Designing a nanobody against a mimivirus cyclo-ligase

The starting design was a nanobody (VHH) that sat with all three CDR loops against 5-formyltetrahydrofolate cyclo-ligase from Mimivirus LCMiAC02. All structures and outcomes here are model predictions, not experimental findings. Residues are numbered sequentially along each chain, without an antibody scheme.

Target: MYKNNIRTYMLNKRYEYTSDNIQKKSLLIKKILFKNFDFNKINIIHTFLPILQKNEINTKIIISTILHNYKHCKILIPKINFKNKTLDHYYYKDDKHLLQNKYGIDEPYNCEKYKKKHNINIILVPLLAFDKNGHRVGYGGGYYDKFMIYYPKSIKIGLSLEEPIQIIDINNHDIKLNFCITPKNLYKFD

Starting design: QVQLQESGGGLVQAGGSLRLSCAASGSDVRDYFMDWDRQAPGKQRELVATIFIDGSTNYADSVKGRFTISRDNAKNTVYLQMNSLKPEDTAVYYCNAMDPFAGNKPVRYWGQGTQVTVSS

This is the structural model for those sequences.
Amino acid sequence: MYKNNIRTYMLNKRYEYTSDNIQKKSLLIKKILFKNFDFNKINIIHTFLPILQKNEINTKIIISTILHNYKHCKILIPKINFKNKTLDHYYYKDDKHLLQNKYGIDEPYNCEKYKKKHNINIILVPLLAFDKNGHRVGYGGGYYDKFMIYYPKSIKIGLSLEEPIQIIDINNHDIKLNFCITPKNLYKFD
Amino acid sequence: QVQLQESGGGLVQAGGSLRLSCAASGSDVRDYFMDWDRQAPGKQRELVATIFIDGSTNYADSVKGRFTISRDNAKNTVYLQMNSLKPEDTAVYYCNAMDPFAGNKPVRYWGQGTQVTVSS
């Protein structure tokens, strides 16, 4: 399928999910993540925050697990820089230090800005679809490709509600995933 | 730091079977994502199979249903059972261990490879 057709199809499919479906799928994804990636060895993880009204994967359960069980692991969250159409990154504190932007996305408020002194071990990557070669379809803004190009050493882990599909119109300049987690499986790419 | 030694390669007729072994030393195979890759002459290296830390597996489409990756924790060894072999499976097969958290980037430890030749 072509990327624009995939975006339309997957957004429609997401619209049909219930809150209970998303919670169950999110718990399965969390389980696979922590069973296969040793968070005792991870110092910095970057995660997106969910847009719950868009039925995104609930990454707050991943954040909660890290805060309770892996207190050495620092958590980065993004903030949209609307002027440059890029992402800035901040250390997550708590829900009191979040404000919604114009798209309904929680963003850091009064948080410490990430200054690139330390490598990000894992980047959790939002997506609508992925293929068996590690290519993904995002929401179309290119924000994560602009972000990830500066972090070639970071492990890119896609989080997907759906199993992989074939993507026809791959852009060779887009950053590939290293892994993707679905509710059913862990995928590893070359 | 893990060291890997492959064995079990050889010459086999099409339709036959082989079992490759990857013996590990210096570290426990359960701490790594363990892969079998292959490289035919003049071709790029291809991922064949993976066994993850939780014991789940992935396979390339070209080998699904014919090849099985497994892990024997007591022997610290990973296996590739290859059934219904085809001439296009002819390659050097490499075991590798991936530690995604060694240092500041993923690190792979490679064996030296074992030749598999499938005759018509």
């Amino acid at each position: 399928m072509y990327k624009n057709n995939i975006r339309t199809y997957m957004l429609n499919k997401r619209y049909e999910y219930t809150s209970d479906n998303i919670q169950k799928k999110s718990l399965l994804i969390k389980k696979i993540l922590f069973k296969n990636f040793d968070f005792n060895k991870i110092n910095i993880i970057h995660t997106f925050l969910p847009i719950l009204q868009k039925n995104e994967i609930n990454t707050k359960i991943i954040i909660s697990t890290i805060l309770h069980n892996y207190k050495h692991c620092k958590i980065l969250i993004p903030k949209i820089n609307f002027k440059n159409k890029t992402l800035d990154h901040y250390y997550y504190k708590d829900d009191k230090h979040l404000l919604q932007n114009k798209y309904g996305i929680d963003e850091p408020y009064n948080c410490e800005k990430y200054k690139k002194k330390h490598n990000i071990n894992i980047i959790l990557v939002p997506l609508l679809a992925f293929d068996k070669n590690g290519h993904r379809v995002g929401y179309g803004g290119g924000y994560y490709d602009k972000f990830m190009i500066y972090y070639p050493k970071s492990i890119k882990i896609g989080l997907s509600l759906e199993e992989p599909i074939q993507i026809i119109d791959i852009n060779n300049h887009d950053i590939k995933l290293n892994f993707c987690i679905t509710p059913k499986n862990l995928y590893k790419f070359d | 730091q893990v060291q890997l030694q492959e064995s079990g390669g050889g010459l086999v007729q099409a339709g036959g079977s082989l079992r490759l072994s990857c013996a590990a030393s210096g570290s426990d195979v359960r701490d790594y994502f363990m892969d079998w890759d292959r490289q035919a002459p003049g071709k790029q290296r291809e991922l064949v199979a993976t066994i993850f830390i939780d014991g789940s597996t992935n396979y390339a489409d070209s080998v699904k249903g014919r090849f099985t990756i497994s892990r024997d924790n007591a022997k610290n060894t990973v296996y590739l059972q290859m059934n219904s072999l085809k001439p296009e499976d002819t390659a050097v097969y490499y075991c590798n261990a991936m530690d995604p958290f060694a240092g500041n980037k993923p690190v792979r430890y490679w064996g030296q490879g074992t030749q598999v030749t499938v005759s018509s």

In CDR1, F33 lay against target N36, F37 and F179, and D35 formed a salt bridge with target K188. CDR2 reached from target K35 and N36 to the strand bearing L186 and K188. CDR3 covered a largely hydrophobic surface including target I42, I122 and I155. Each step mutated the binder and was compared with the best design so far, the current lead.

Step 1. D54->S in CDR2 was a predicted loss. Serine kept aspartate's hydrogen bonds to target N36, but no longer rested against it, and the neighbouring binder I53 lost its backbone hydrogen bond there. The smaller side chain probably supported the loop less well.

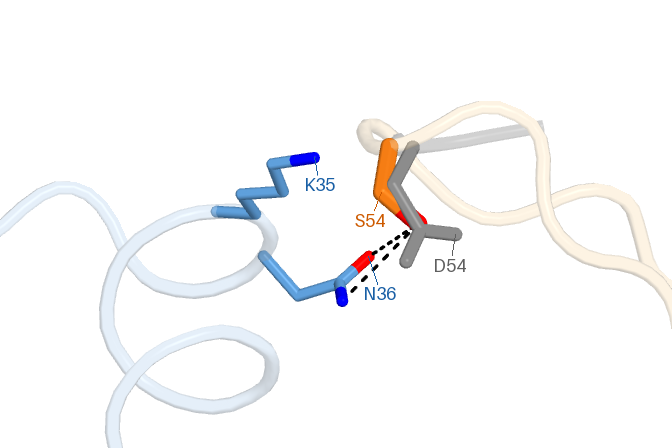
Binder D54->S beside target K35 and N36, with the old side chain gray, the new one orange and target residues blue. Here and below, any dashes link polar atoms that lie close in one sampled model; the text follows the consensus of the predictions, so the two can differ.

Step 2. D35->W in CDR1 was expected to give a much weaker binder. The model could not place the variant reliably. A bulky, neutral ring cannot replace the salt bridge to target K188, and may also have crowded the interface.

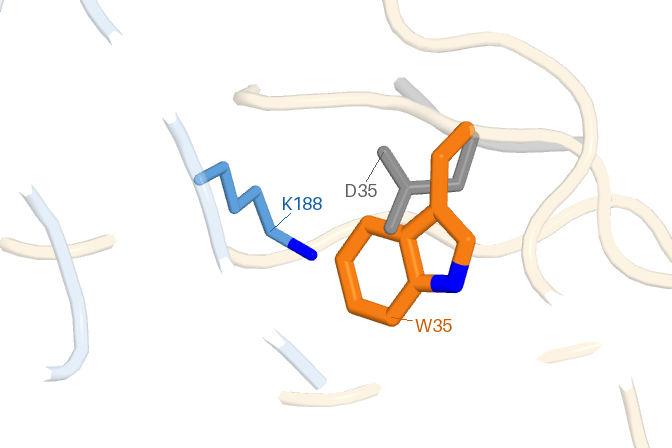
Binder D35->W near target K188, overlaid on the earlier pose.

Step 3. D54->E was far inferior by the score, and its docking was uncertain. Glutamate keeps the charge but adds a carbon, so negative charge alone did not seem enough beside target K35 and N36.

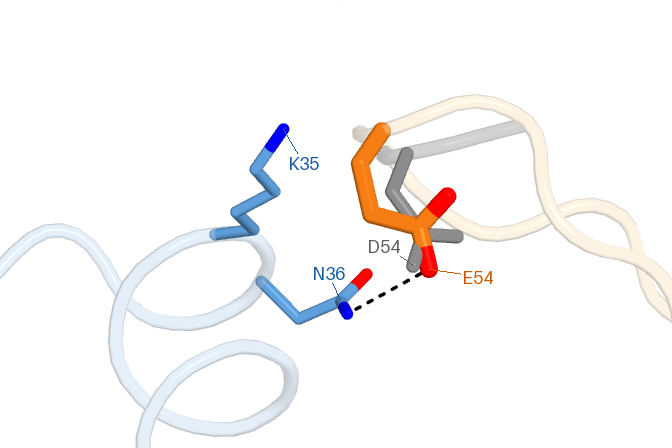
Binder D54->E with target K35 and N36.

Step 4. D54->T was predicted to be very harmful. No dependable complex emerged. Threonine offers a hydroxyl as serine does, but its branch next to the backbone may have disturbed the loop's fit around target N36.

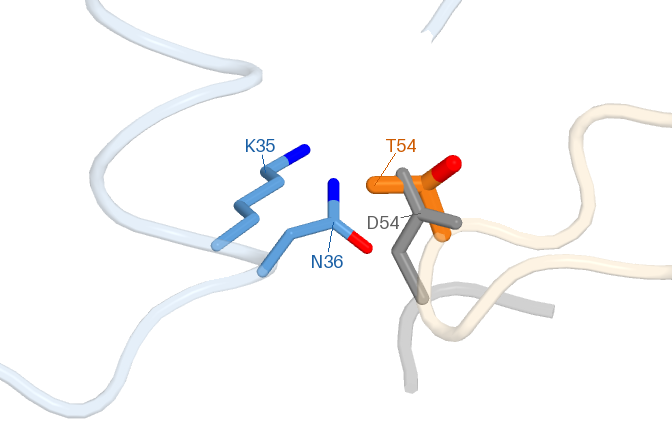
Binder D54->T beside target K35 and N36.

Step 5. F33->S in CDR1 brought a large predicted loss, leaving the binder's position in doubt. The ring had spanned target N36, F37 and F179, a partly aromatic patch that a small polar residue presumably could not cover.

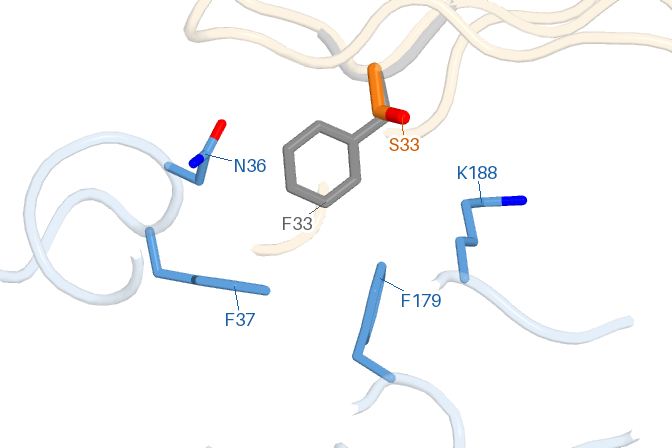
Binder F33->S with target N36, F37, F179 and K188, overlaid on the earlier pose.

Step 6. With D54->Y, the design was expected to bind much more weakly. It could not be docked with confidence. A large ring probably did not fit where aspartate had hydrogen-bonded to target N36.

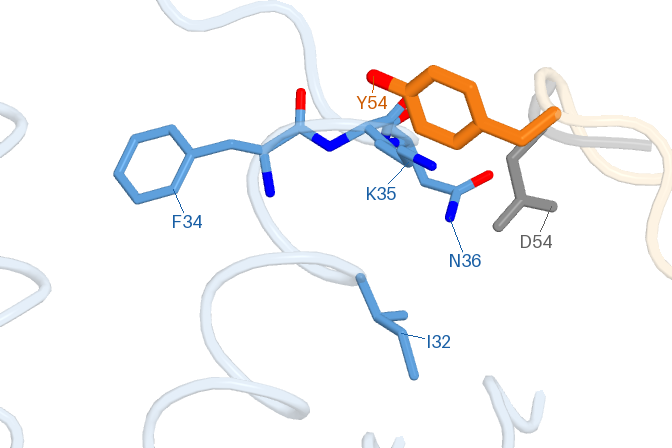
Binder D54->Y near target I32, F34, K35 and N36, overlaid on the earlier pose.

Step 7. M98->F in CDR3 was a predicted gain. Phenylalanine kept methionine's partners, target F179 and K188, and its flat ring plausibly suited an aromatic neighbour and a lysine's hydrocarbon stem better. Binder L47 also came against target D190, and binder F101 against target N121. This variant became the current lead.

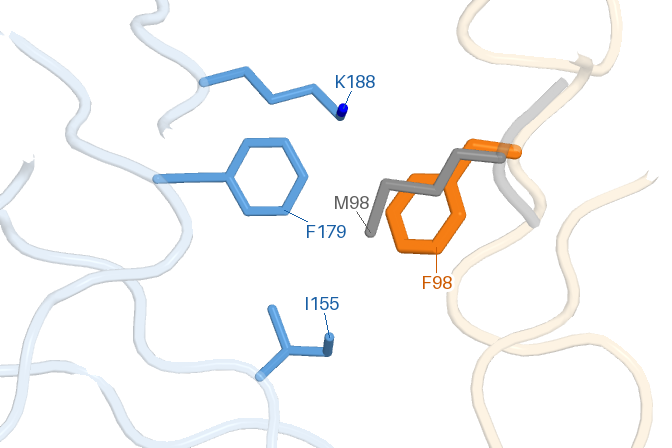
Binder M98->F among target I155, F179 and K188.

Step 8. N58->W in CDR2 was predicted to do great harm. In the current lead, asparagine hydrogen-bonded to the backbone of target L186 and K188. Tryptophan left no trustworthy pose, perhaps being too large to approach that strand in the same way.

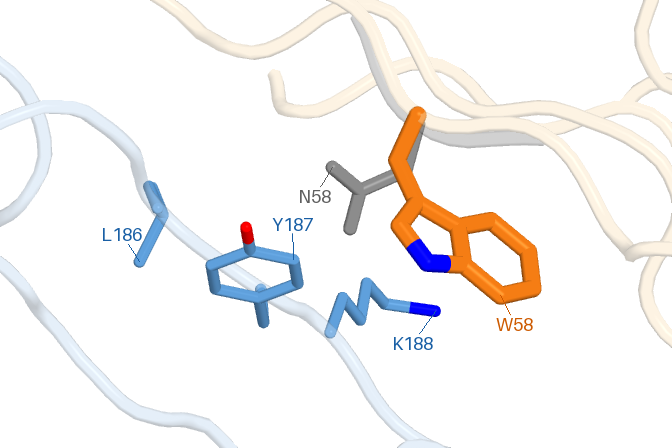
Binder N58->W with target L186, Y187 and K188, overlaid on the earlier pose.

Step 9. N104->D in CDR3 was superior by the score. Asparagine had only grazed target N119. Aspartate made a backbone hydrogen bond to it and a salt bridge with target K153, which binder K105 also contacted. Negative charge likely suited this lysine-bearing edge, and the mutation was carried forward.

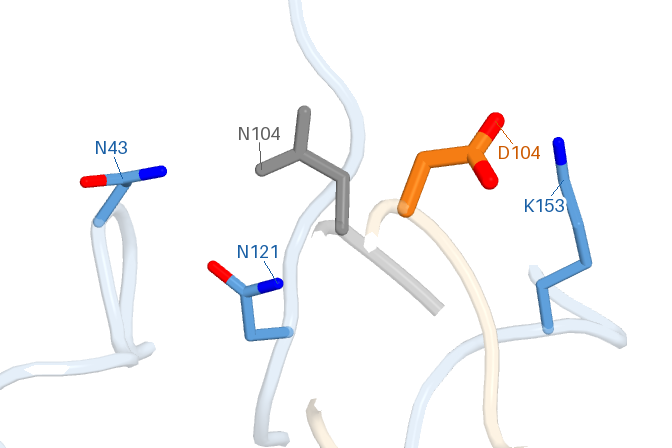
Binder D104 replacing N104, near target N43, N121 and K153.

Step 10. D54->K was a large predicted loss, with no reliable placement. Lysine put a positive charge near target K35, but since glutamate had also fared badly, length may have mattered as much as charge.

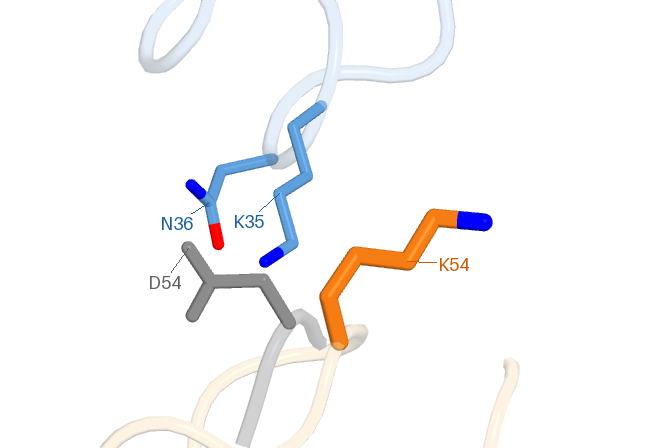
Binder D54->K beside target K35 and N36.

Step 11. F52->M in CDR2 was expected to make a much stronger binder. Methionine lay along target L186, Y187 and K188, just as phenylalanine had. Binder P106 gained contact with target K153, while binder D54 drew away from target K35. These shifts hardly explain so large a gain, though a flexible chain may have fitted the strand better. The variant became the current lead.

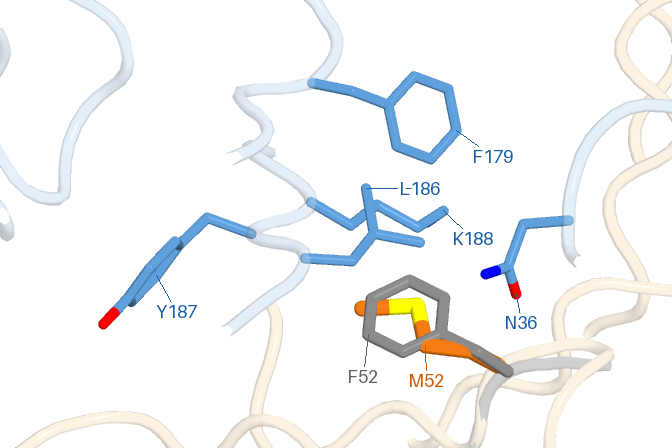
Binder F52->M with target N36, F179, L186, Y187 and K188.

Step 12. I53->R in CDR2 was predicted to be harmless but no real help, and was not kept. Arginine preserved the packing and backbone hydrogen bond with target N36 and added a bond to that residue's backbone. The position appeared to depend more on its main chain than its side chain.

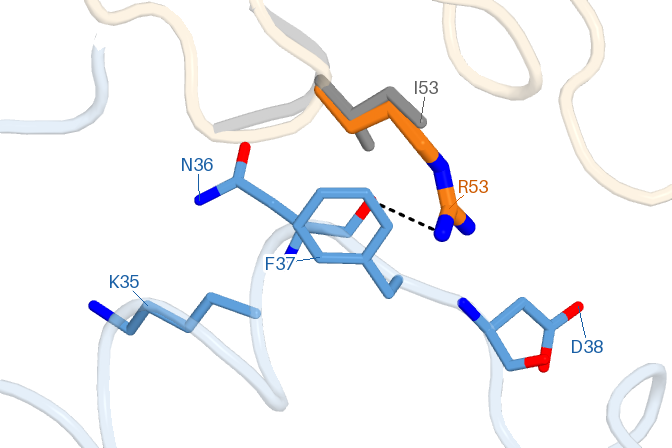
Binder I53->R near target K35, N36, F37 and D38.

Step 13. N58->I proved far inferior by the score. Isoleucine leaned on target K188, but its nonpolar side chain could not replace asparagine's hydrogen bonds to the strand. Binder framework residue L47 also lost its packing and backbone hydrogen bond with target D190.

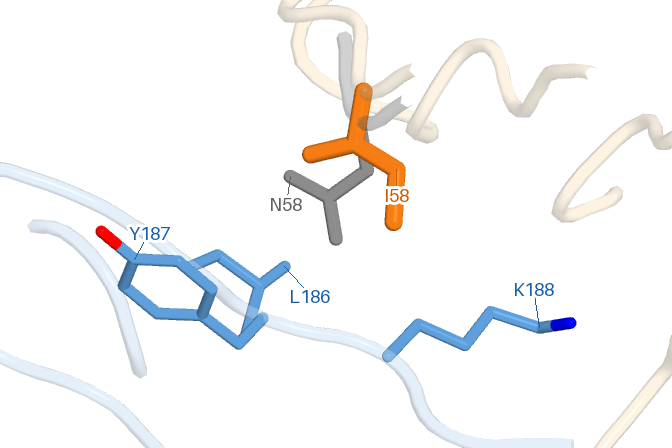
Binder N58->I against target L186, Y187 and K188.

Step 14. N58->H was also expected to weaken binding greatly. Histidine made no lasting contact, and binder L47 again let go of target D190. New contacts from binder F33 to target L186 and binder D54 to target K35 did not compensate. Polarity alone seemed insufficient without asparagine's size and geometry.

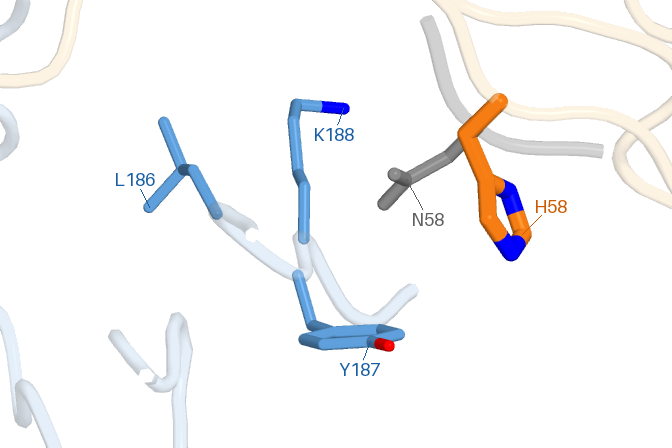
Binder N58->H beside target L186, Y187 and K188.

Step 15. D104->E left the prediction essentially unchanged and was not adopted. Aspartate in the current lead retained its backbone hydrogen bond to target N119, though no longer the salt bridge, while glutamate only brushed target N119 and K153. Nearby negative charge may have counted for more than any particular bond.

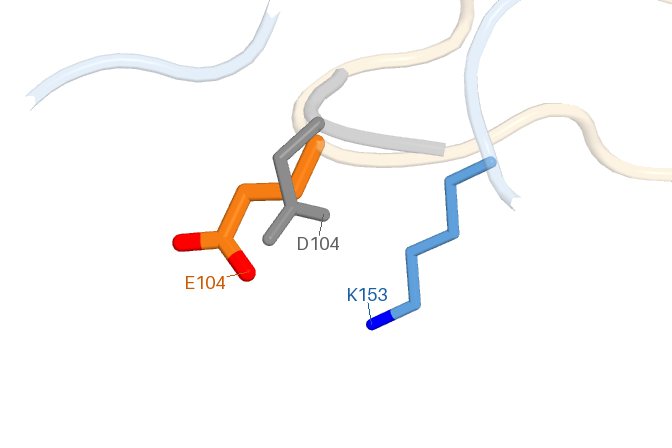
Binder D104->E near target K153.

Step 16. P106->V in CDR3 was predicted to be highly harmful. Proline had rested against target K153 and I155, whereas valine only skimmed I155. Binder D54 regained target K35, but binder L47 lost its hydrogen bond to target D190. Proline's rigid ring may have held CDR3 in shape.

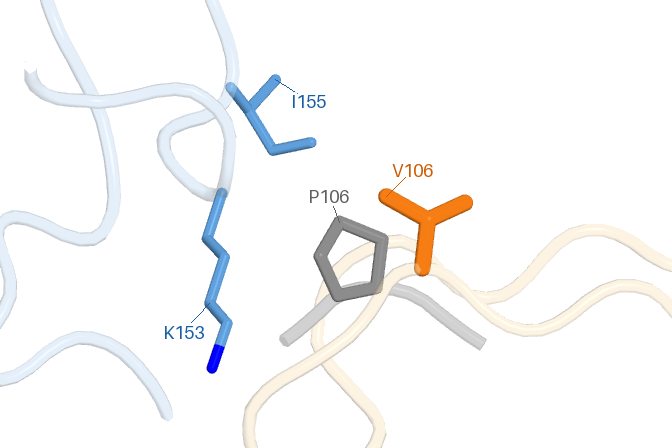
Binder P106->V with target K153 and I155.

Step 17. F101->Y in CDR3 gave a predicted loss. The ring stayed against target F37, K41 and I42, but left N121 and I122 for D38, hydrogen-bonding to its backbone. Binder D99 also lost a salt bridge with target K41. The hydroxyl apparently drew the ring out of its mostly hydrophobic seat.

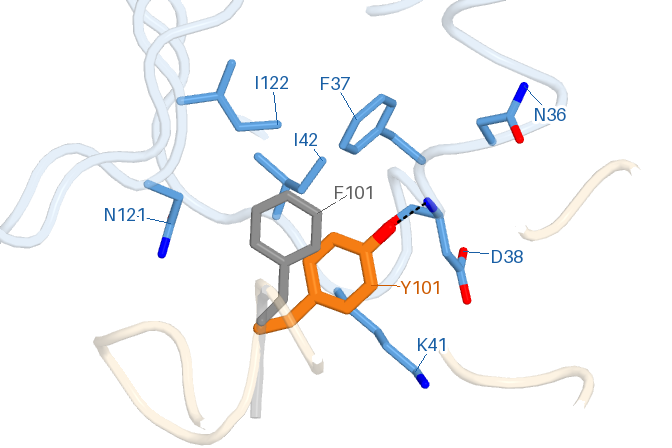
Binder F101->Y among target F37, D38, K41, I42, N121 and I122.

Step 18. D99->G in CDR3 was expected to yield a weaker binder. Glycine gave up the salt bridge to target K41 and formed no stable contact instead, and binder L47 lost its hydrogen bond to target D190. Both the missing charge and a looser loop could have contributed.

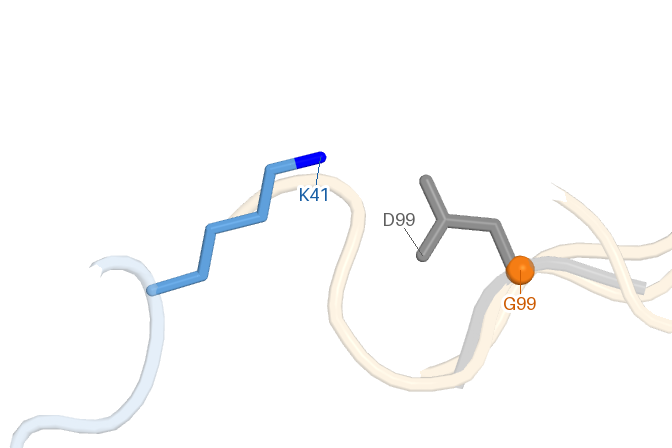
Binder D99->G beside target K41.

The best design overall was the lead from step 11, carrying F52->M + M98->F + N104->D. It was far superior to the start by the score, and its interface was predicted with confidence.

Final design: QVQLQESGGGLVQAGGSLRLSCAASGSDVRDYFMDWDRQAPGKQRELVATIMIDGSTNYADSVKGRFTISRDNAKNTVYLQMNSLKPEDTAVYYCNAFDPFAGDKPVRYWGQGTQVTVSS

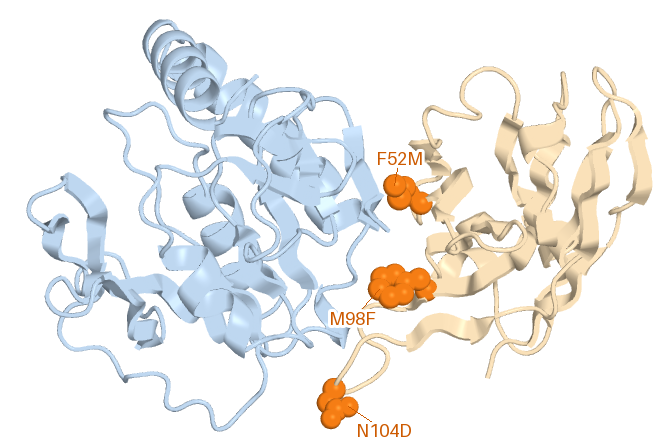
The final complex, with the target pale blue, the binder pale orange and side chains that differ from the start as orange spheres.

The predictions favored a hydrophobic centre on the binder: phenylalanine at 33 and 98 against target F179, phenylalanine at 101 against target F37, I42 and I122, flexible methionine at 52 along target L186 to K188, and proline at 106 on target I155. Around it they favored short polar side chains, with binder D54 at target N36 and binder N58 at the strand's backbone. Acidic residues suited the target's lysines: binder D35 for K188, D99 for K41, and either aspartate or glutamate at 104 near K153. Binder position 53 tolerated arginine.

The predictions argued against every replacement tried at binder 54 and 58, and against bulk at 35, a small polar residue at 33, glycine at 99, a hydroxyl on the ring at 101 and valine at 106. Keeping the close-fitting contacts generally served better than trading them for new ones.